The binder covers a largely helical face of a STAS domain-containing protein, where hydrophobic side chains lie among charged and polar ones and one helix runs into a loop. The binder is an antibody Fv, made of heavy-chain and light-chain variable domains.

Target sequence: MTAFELPAIIDLDAIDAIRDRLADALEEGSVTVSGAGVERVSTNGLLLLVSAAETARRNHFEFAIATPSAAMGAAIERLGLSAQFSGMMRQ

Starting design: VH: QVQLVQSGAEVKKPGASVKVSCKASGYTFTKYMIHWVRQAPGQGLEWMGYINPLNGGTKYAQNFQDRVTMTRDTSISTAYMELSRLRSDDTAVYYCARDGGRSVGGALDYWGQGTTVTVSS VL: DIVMSQSPSSLSASVGDRVTITCKSSQSLYDFLHDKNLLAWYQQKPGKSPKLLIYWASSRASGVPDRFSGSGSGTDFTLTISSLQPEDFATYYCQQSKYGWTFGQGTKLEIK

Computed backbone of the complex, before any changes:
């Protein structure tokens, strides 16, 4: 089980680093990320997290988002992605 | 060198079960998923499911969900596929194949030689 | 449910010809986590196991001759054989791995 925190701002500059960490971690096992500190997340950042969950499922691993921030929740709802995130959210 | 060697041909009656083995060598068995794919005579490839040898987790195609069981024995680097309540249209060649993981995008990079299962009365 | 459609279903060609096989998926195969498309191509000769040719839509597997190339993105993909050889007689399958594992129905290539 690998765990790490998402950065406060998930934009174009952050996405490549998060992608690399997630892809590497998901080869080895289940992954939990903390969303507690997230102040802003882009559409592509949310789609990256959905892709991580899909990858975990293919490998029979779990992907979870612990303590999602209010900003993250609002972005998910605004983009109509609530169904895609409901199974991975913890809190 | 990666190699997957399957058990020999089987002839079964309708209603019976068959268990096919797939012995892996040349790599760390628990690091790669094993998929099962079948091919009826003159037909295309049909995905049946996979097992993660590390934790024993499985996923089955919906058509096989209630009849297939995939298992493994990590001590001998061997995966198994068991299909129950056989019917004549289960006559096919059954392949195991290794999922090469992220480096190949979940593609099936090495295949066993196939096991012919014939179901007839 | 994802549908994978290949065309043509079969074709005949001469040694030296350029051959193109297409594969269409009912949904995009682009994977944000890997920034690539989750599509593979396999070759299967009669009586033999399939052999991986192309993965990530355009990457050649080890030992595959460079006359084989893959291209495309999203929903539309192409396998090209630039100069057909007698040993290329086979059936070719595309396969997606984003939403489960689904094979196309196959394309049978016959050499004149």
């Amino acid at each position: 089980m690998t765990a790490f925190e998402l950065p406060a701002i998930i934009d174009l500059d952050a996405i490549d680093a998060i992608r690399d960490r997630l892809a590497d971690a998901l080869e080895e096992g289940s992954v939990t990320v903390s969303g507690a500190g997230v102040e802003r997340v882009s559409t592509n950042g949310l789609l990256l997290l959905v892709s991580a969950a899909e990858t975990a499922r293919r490998n029979h691993f779990e992907f979870a988002i612990a303590t999602p921030s209010a900003a993250m929740g609002a972005a998910i709802e605004r983009l109509g992605l609530s169904a895609q995130f409901s199974g991975m959210m913890r809190q | 060198q990666v190699q997957l060697v399957q058990s020999g041909a089987e002839v079964k009656k309708p209603g019976a079960s068959v268990k096919v083995s797939c012995k892996a060598s040349g790599y760390t068995f628990t690091k790669y998923m094993i998929h099962w794919v079948r091919q009826a005579p003159g037909q295309g490839l049909e995905w049946m499911g996979y097992i993660n040898p590390l934790n024993g987790g499985t996923k089955y195609a919906q058509n096989f969900q209630d009849r297939v069981t995939m298992t493994r024995d990590t001590s001998i680097s061997t995966a198994y596929m068991e299909l129950s309540r056989l019917r004549s249209d289960d006559t096919a060649v059954y392949y195991c194949a290794r999922d090469g993981g992220r480096s190949v995008g979940g593609a099936l990079d090495y295949w066993g030689q196939g096991t012919t299962v014939t179901v007839s009365s | 449910d994802i549908v994978m459609s290949q065309s043509p279903s079969s074709l005949s060609a001469s040694v030296g010809d350029r051959v193109t096989i297409t594969c269409k998926s009912s949904q995009s195969l682009y994977d944000f986590l890997h920034d690539k498309n989750l599509l593979a191509w396999y070759q299967q000769k009669p009586g033999k196991s399939p052999k991986l040719l192309i993965y990530w839509a355009s990457s050649r597997a080890s030992g595959v001759p460079d006359r084989f190339s893959g291209s495309g993105s999203g929903t539309d993909f192409t396998l090209t054989i630039s100069s057909l050889q007698p040993e290329d007689f086979a059936t070719y399958y595309c396969q997606q791995s984003k939403y489960g594992w689904t094979f196309g129905q196959g394309t049978k290539l016959e050499i004149k």

All structures here are modeled, and every verdict on binding is predicted from them, not measured. Numbering runs sequentially along each chain, and residues without a chain label belong to the target. Each candidate is made from, and compared with, the best design so far, called the reference.

The first candidate puts proline in place of light-chain Leu33 and histidine in place of light-chain Tyr99. The leucine nestles against Leu22, Ala23, Leu48, Ser51 and Thr55, its backbone hydrogen-bonding to Arg19 and Ser51; the tyrosine has no lasting contact. The pair is predicted to diminish binding greatly, and no reliable pose emerges. Proline, lacking an amide hydrogen, may disrupt the backbone bonding, though its effect is not isolated.

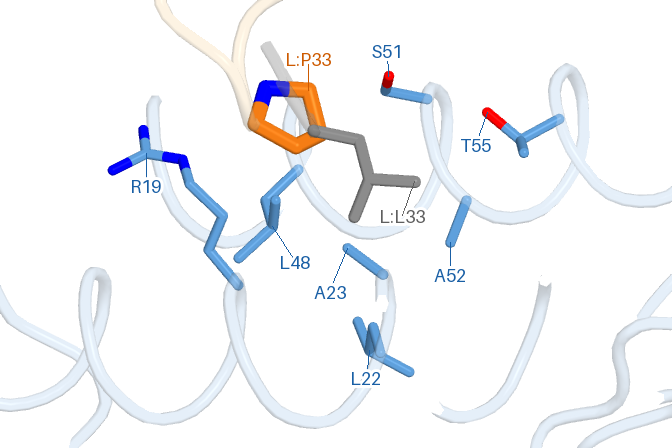
Proline in place of light-chain Leu33, overlaid on the reference pose near Arg19, Leu22 and Ser51, with the old side chain gray, the new orange and the target blue. Throughout, dashed lines are the polar contacts of just the one model drawn; the discussion ignores those that don't recur across predictions.

Next comes leucine in place of heavy-chain Gly106, a CDR-H3 residue with no regular target partner. A large boost in binding is predicted, and this becomes the reference. The leucine finds no partner either, but heavy-chain Asn55 gains a hydrogen bond to the Asn59 backbone. Replacing a flexible glycine may steady the loop and help indirectly.

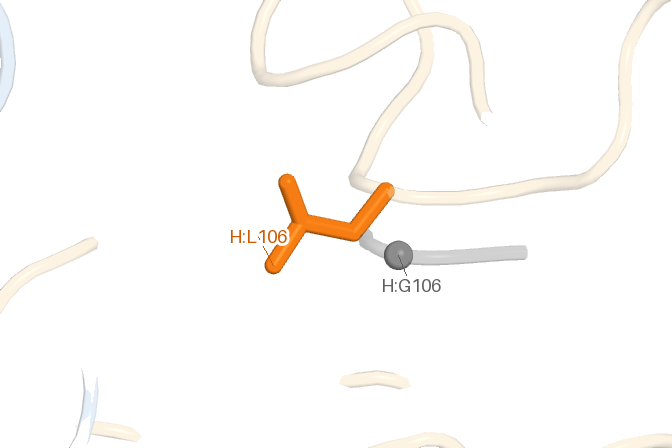
Leucine in place of heavy-chain Gly106, with no target residue near enough to draw.

Alanine in place of heavy-chain Arg102 arrives with serine in place of light-chain Phe32 and tyrosine in place of light-chain Asp35. The arginine forms a salt bridge with Asp24, the phenylalanine rests on Asn44 and Leu47, and the aspartate meets Arg19. Predicted binding diminishes sharply. The pose is uncertain, plausibly because three contacting side chains change at once.

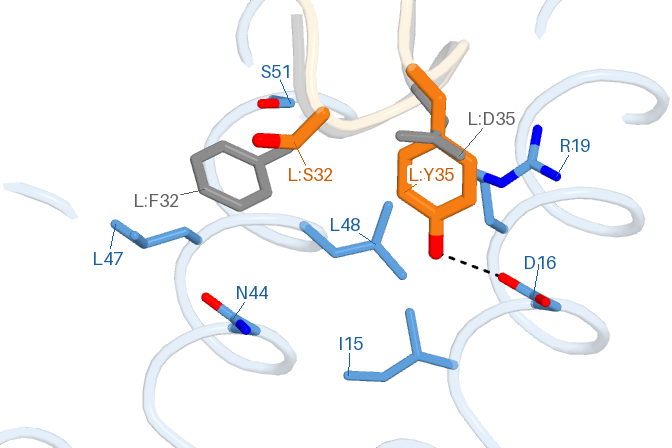
Serine in place of light-chain Phe32 and tyrosine in place of light-chain Asp35, near Arg19, Asn44 and Leu47.

In CDR-L3, a candidate has asparagine in place of light-chain Ser97, glycine in place of light-chain Tyr99 and isoleucine in place of light-chain Trp101. The serine's backbone and the tryptophan both contact Arg58, while the tyrosine is unengaged. The set is predicted to boost binding and is carried forward. Of the new residues, only the asparagine holds Arg58, by a hydrogen bond. Polar contact may suit this arginine, but the credit cannot be divided.

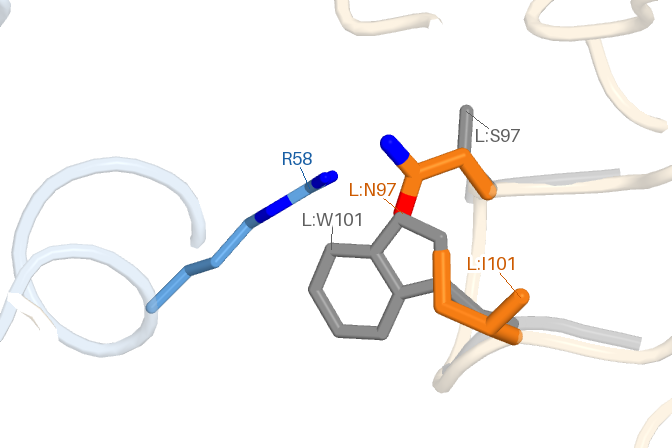
Asparagine in place of light-chain Ser97 and isoleucine in place of light-chain Trp101, beside Arg58.

Phenylalanine in place of light-chain Leu33 alters a residue now touching Leu22, Ala23, Ser51, Ala52 and Thr55. The substitution is predicted to diminish binding. The ring additionally reaches Leu26 and Leu48, but light-chain Asp31 loses its hydrogen bond to Ser51. The extra bulk may shift CDR-L1, so more contacts need not mean a better fit.

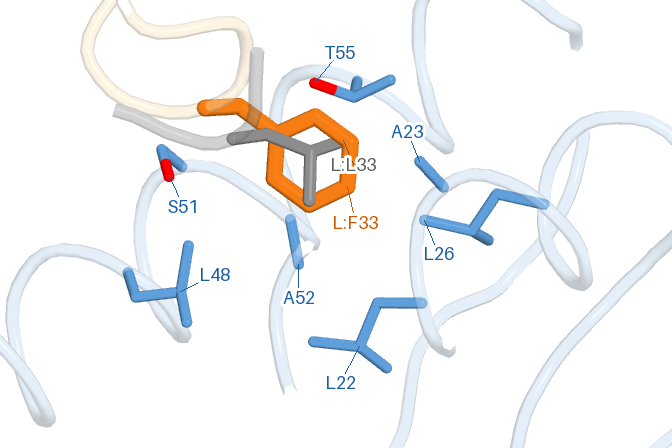
Phenylalanine in place of light-chain Leu33, among Leu22, Leu26, Leu48 and Ser51.

Alanine in place of heavy-chain Gly57 adds a methyl group where CDR-H2 just brushes His60. Binding is predicted to diminish steeply. The alanine presses against His60, but heavy-chain Asn55 and heavy-chain Thr58 lose their hydrogen bonds to that residue, and heavy-chain Leu54 leaves Phe61. The loop probably needs glycine's small size or backbone freedom to lie close.

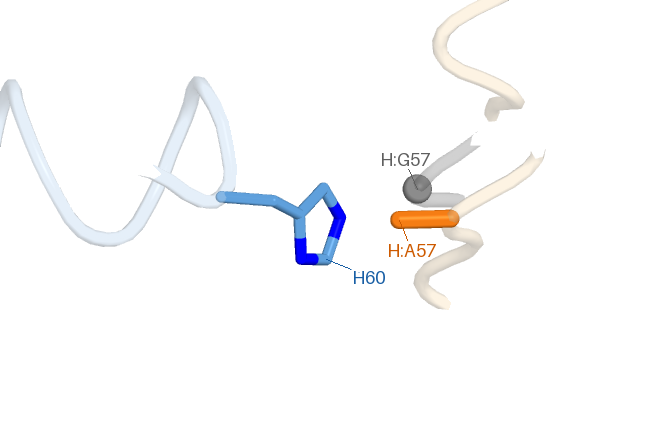
Alanine in place of heavy-chain Gly57, beside His60.

Proline in place of heavy-chain Met33, which lies against Asn59, accompanies two reversions: serine in place of light-chain Asn97, a partner of Arg58, and tyrosine in place of the unengaged light-chain Gly99. Together they are predicted to diminish binding. Proline only grazes Asn59, and serine bonds to Arg58 through its backbone. Poorer packing on Asn59 is one possible cause.

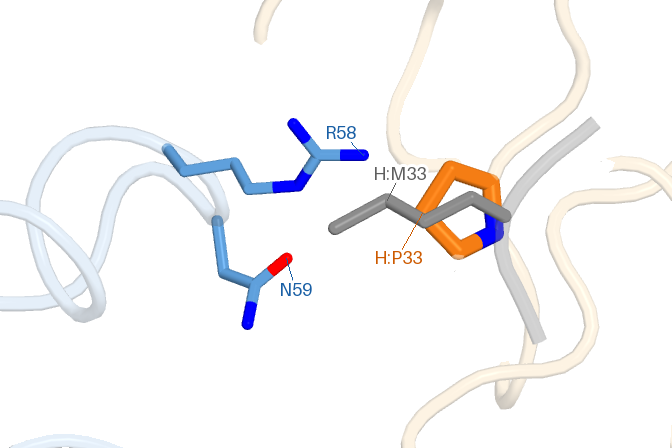
Proline in place of heavy-chain Met33, near Arg58 and Asn59.

Another candidate has lysine in place of heavy-chain Arg102, which contacts Ala23, Asp24 and Glu27, and aspartate in place of light-chain Gly100, which has no stable contact. The prediction is a boost in binding, and both enter the reference. Lysine keeps the Asp24 salt bridge and adds packing there, while the new aspartate stays unengaged. Lysine may fit this acidic patch better, although an indirect effect of the aspartate is also possible.

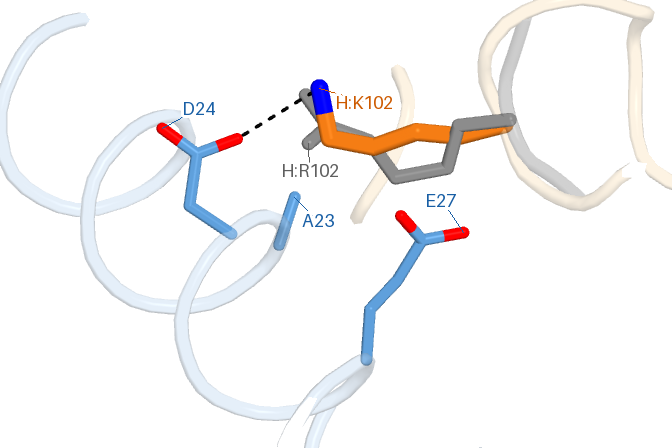
Lysine in place of heavy-chain Arg102, with Ala23, Asp24 and Glu27.

On this reference, phenylalanine goes in place of light-chain Leu33, still seated among Leu22, Ala23, Ser51, Ala52 and Thr55. Diminished binding is again predicted. As before, the ring gains Leu26 and Leu48 while the bond from light-chain Asp31 to Ser51 disappears, supporting the idea of crowding.

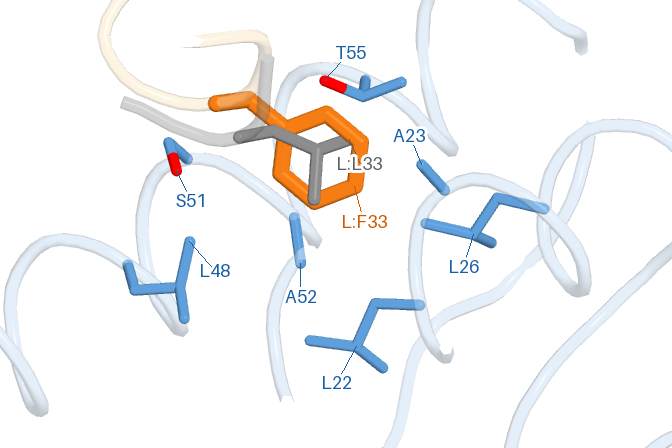
Phenylalanine in place of light-chain Leu33, near Leu26, Leu48, Ser51 and Thr55.

Asparagine in place of heavy-chain Thr58, whose backbone bonds to His60, is paired with tryptophan in place of light-chain Asp35, the neighbor of Arg19. This is predicted to diminish binding greatly. Tryptophan covers Asp16 and Arg19, but the asparagine scarcely reaches His60, and heavy-chain Asn55 loses its bond to Asn59. Either the missing bonds or the loss of negative charge near Arg19 could be responsible.

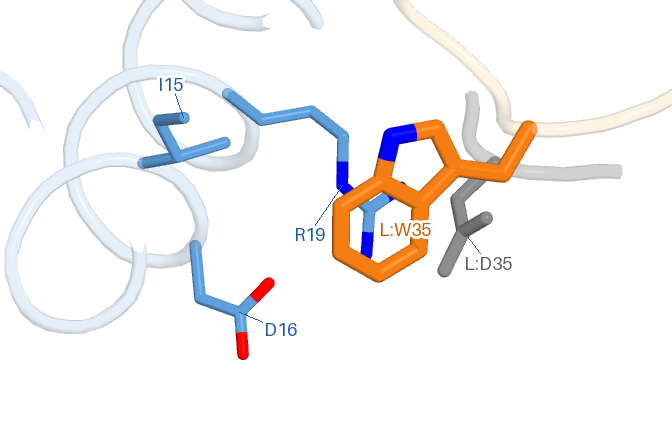
Tryptophan in place of light-chain Asp35, with Ile15, Asp16 and Arg19.

The next candidate carries arginine in place of heavy-chain Lys102, aspartate in place of heavy-chain Leu106 and tyrosine in place of light-chain His34. The lysine pairs with Asp24, the leucine now skims Glu27, and the histidine brushes Arg19 and Ala23. Predicted binding is much diminished. Arginine forms salt bridges with Asp24 and Glu27, and aspartate forms one with Arg58, while tyrosine grazes Thr55 and Arg58. Light-chain Leu33, however, loses its backbone bond to Ser51. The added bridges may not repay that loss and the cost of stripping water from charges.

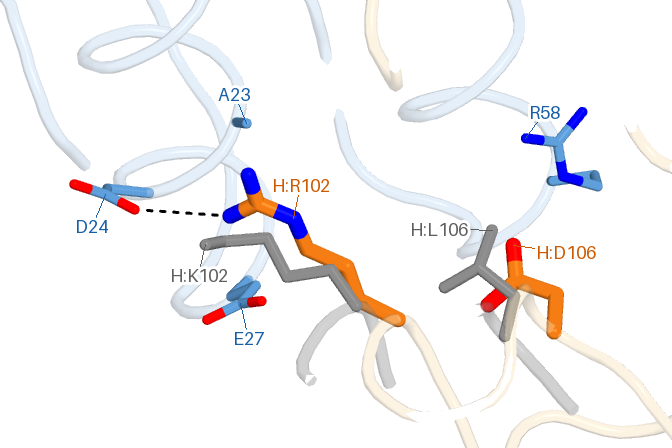
Arginine in place of heavy-chain Lys102 and aspartate in place of heavy-chain Leu106, with Asp24, Glu27 and Arg58.

Leucine in place of heavy-chain Met33 joins glycine in place of heavy-chain Asn55 and alanine in place of heavy-chain Gly57. The methionine rests on Asn59, the asparagine bonds to the backbones of Asn59 and His60, and the original glycine skims His60. The combination is predicted to diminish binding severely and yields no dependable pose. The alanine, costly alone, may be enough to explain this.

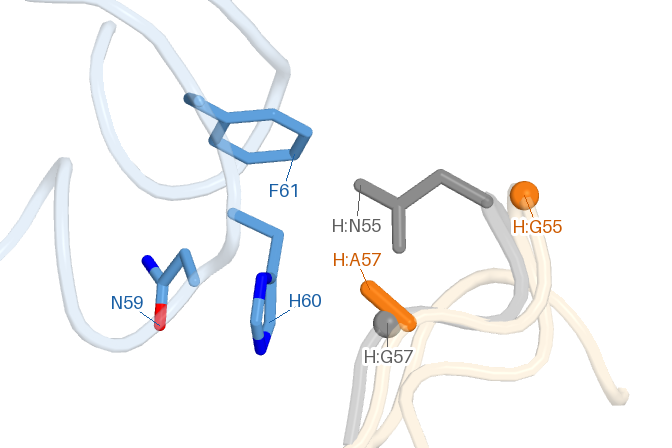
Glycine in place of heavy-chain Asn55 and alanine in place of heavy-chain Gly57, overlaid on the reference pose by Asn59, His60 and Phe61.

Tryptophan in place of light-chain Asp35, which lies against Arg19, now appears alone. It is predicted to diminish binding sharply. There is no trustworthy pose to inspect, but a small acidic residue plausibly suits the arginine better than a bulky ring, consistent with the earlier tyrosine and tryptophan candidates.

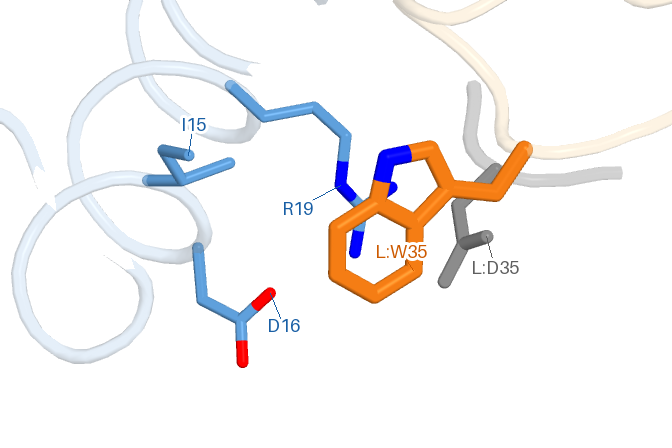
Tryptophan in place of light-chain Asp35, near Asp16 and Arg19.

Arginine in place of heavy-chain Asn52, which bonds to the Asn59 backbone, comes with aspartate in place of heavy-chain Leu106, in faint contact with Glu27. Greatly diminished binding is predicted. Arginine engages Asn59, His60 and Phe61, and aspartate brushes Arg58 and Asn59, but heavy-chain Asn55 loses both hydrogen bonds and heavy-chain Leu54 loses Phe61. The long arginine may displace its neighbors, though the aspartate could also contribute.

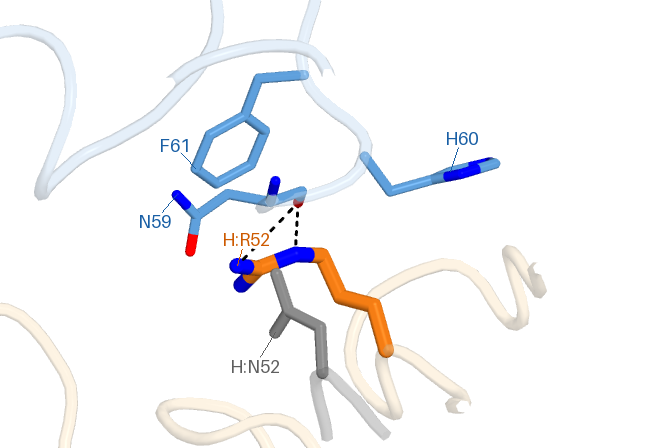
Arginine in place of heavy-chain Asn52, with Asn59, His60 and Phe61.

A further candidate has glutamate in place of heavy-chain Tyr50, asparagine in place of light-chain Leu33 and glutamate in place of light-chain Gly99. The tyrosine bonds to the Arg58 backbone, the leucine fills its hydrophobic seat, and the glycine grazes Arg58. These substitutions are predicted to diminish binding steeply. The heavy-chain glutamate bonds to His60 instead, the light-chain glutamate finds no partner, and asparagine loses Leu22 and Thr55. Reduced hydrophobic packing is probably part of the cost.

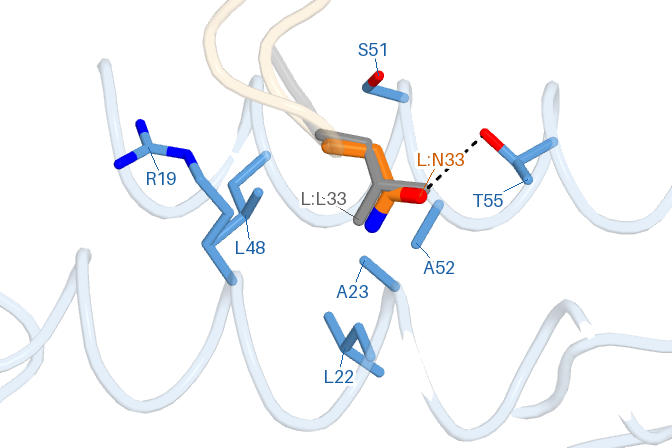
Asparagine in place of light-chain Leu33, among Leu22, Ala23, Ser51 and Thr55.

Glycine in place of heavy-chain Asn55 and alanine in place of heavy-chain Gly57 are combined with aspartate in place of light-chain His34. The original heavy-chain pair faces Asn59 and His60, and the histidine lightly touches Arg19 and Ala23. Predicted binding diminishes greatly, with no settled pose. Disturbance of CDR-H2 is a likely cause, leaving the aspartate's role unknown.

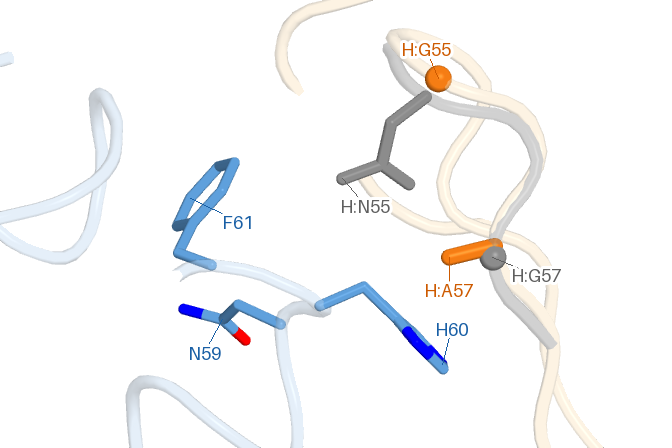
Glycine in place of heavy-chain Asn55 and alanine in place of heavy-chain Gly57, laid onto the reference pose near Asn59, His60 and Phe61.

Aspartate in place of light-chain Leu33 changes the side chain lying against Leu22, Ala23, Ser51, Ala52 and Thr55. Binding is predicted to diminish severely, and the complex cannot be modeled with confidence. Burying a charge among mostly nonpolar neighbors is the likely penalty.

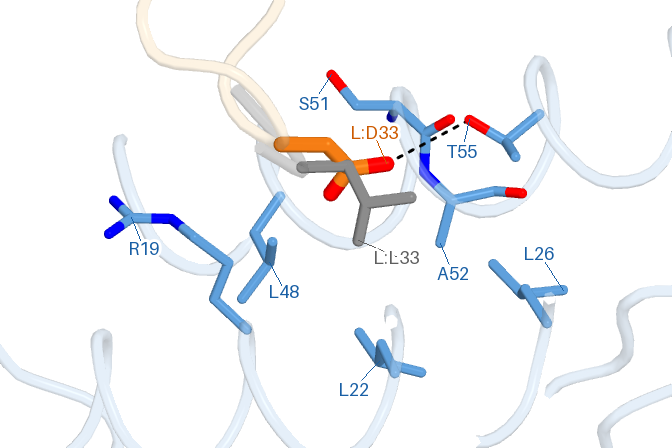
Aspartate in place of light-chain Leu33, near Leu22, Leu48 and Ala52.

The best design overall carries heavy-chain Lys102 and heavy-chain Leu106, together with the light-chain residues Asn97, Gly99, Asp100 and Ile101. These substitutions are predicted to boost binding greatly over the start, and the interface is modeled with confidence.

Final design: VH: QVQLVQSGAEVKKPGASVKVSCKASGYTFTKYMIHWVRQAPGQGLEWMGYINPLNGGTKYAQNFQDRVTMTRDTSISTAYMELSRLRSDDTAVYYCARDGGKSVGLALDYWGQGTTVTVSS VL: DIVMSQSPSSLSASVGDRVTITCKSSQSLYDFLHDKNLLAWYQQKPGKSPKLLIYWASSRASGVPDRFSGSGSGTDFTLTISSLQPEDFATYYCQQNKGDITFGQGTKLEIK

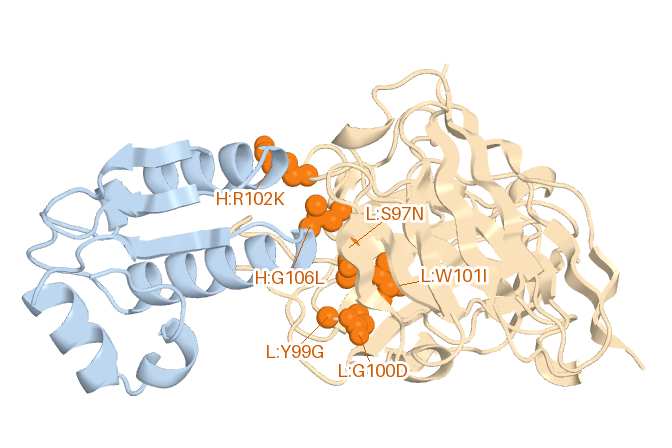
The final complex, with the target pale blue, the binder pale orange and side chains that differ from the start as orange spheres.

Against this target, the predictions favor a medium-sized aliphatic side chain between the helices, supplied by light-chain Leu33. Phenylalanine and aspartate each fare worse there, as do combinations containing proline or asparagine. Around it, light-chain Asp31 bonds to Ser51, light-chain Phe32 covers Asn44 and Leu47, and the small, acidic light-chain Asp35 is preferred to tryptophan beside Arg19.

The favored design also sets a positive charge, heavy-chain Lys102, against Asp24 and Glu27, and keeps heavy-chain Leu106 despite its scant contact. It holds Arg58 through heavy-chain Tyr50 and, in the final model, the backbones of light-chain Asn97 and light-chain Lys98.

From Asn59 to Phe61, the predictions favor the original arrangement: hydrophobic packing by heavy-chain Met33 and heavy-chain Leu54, short hydrogen-bonding side chains at heavy-chain Asn52 and heavy-chain Asn55, and no side chain at heavy-chain Gly57. They argue against added bulk or charge that gains contacts at the expense of existing hydrogen bonds.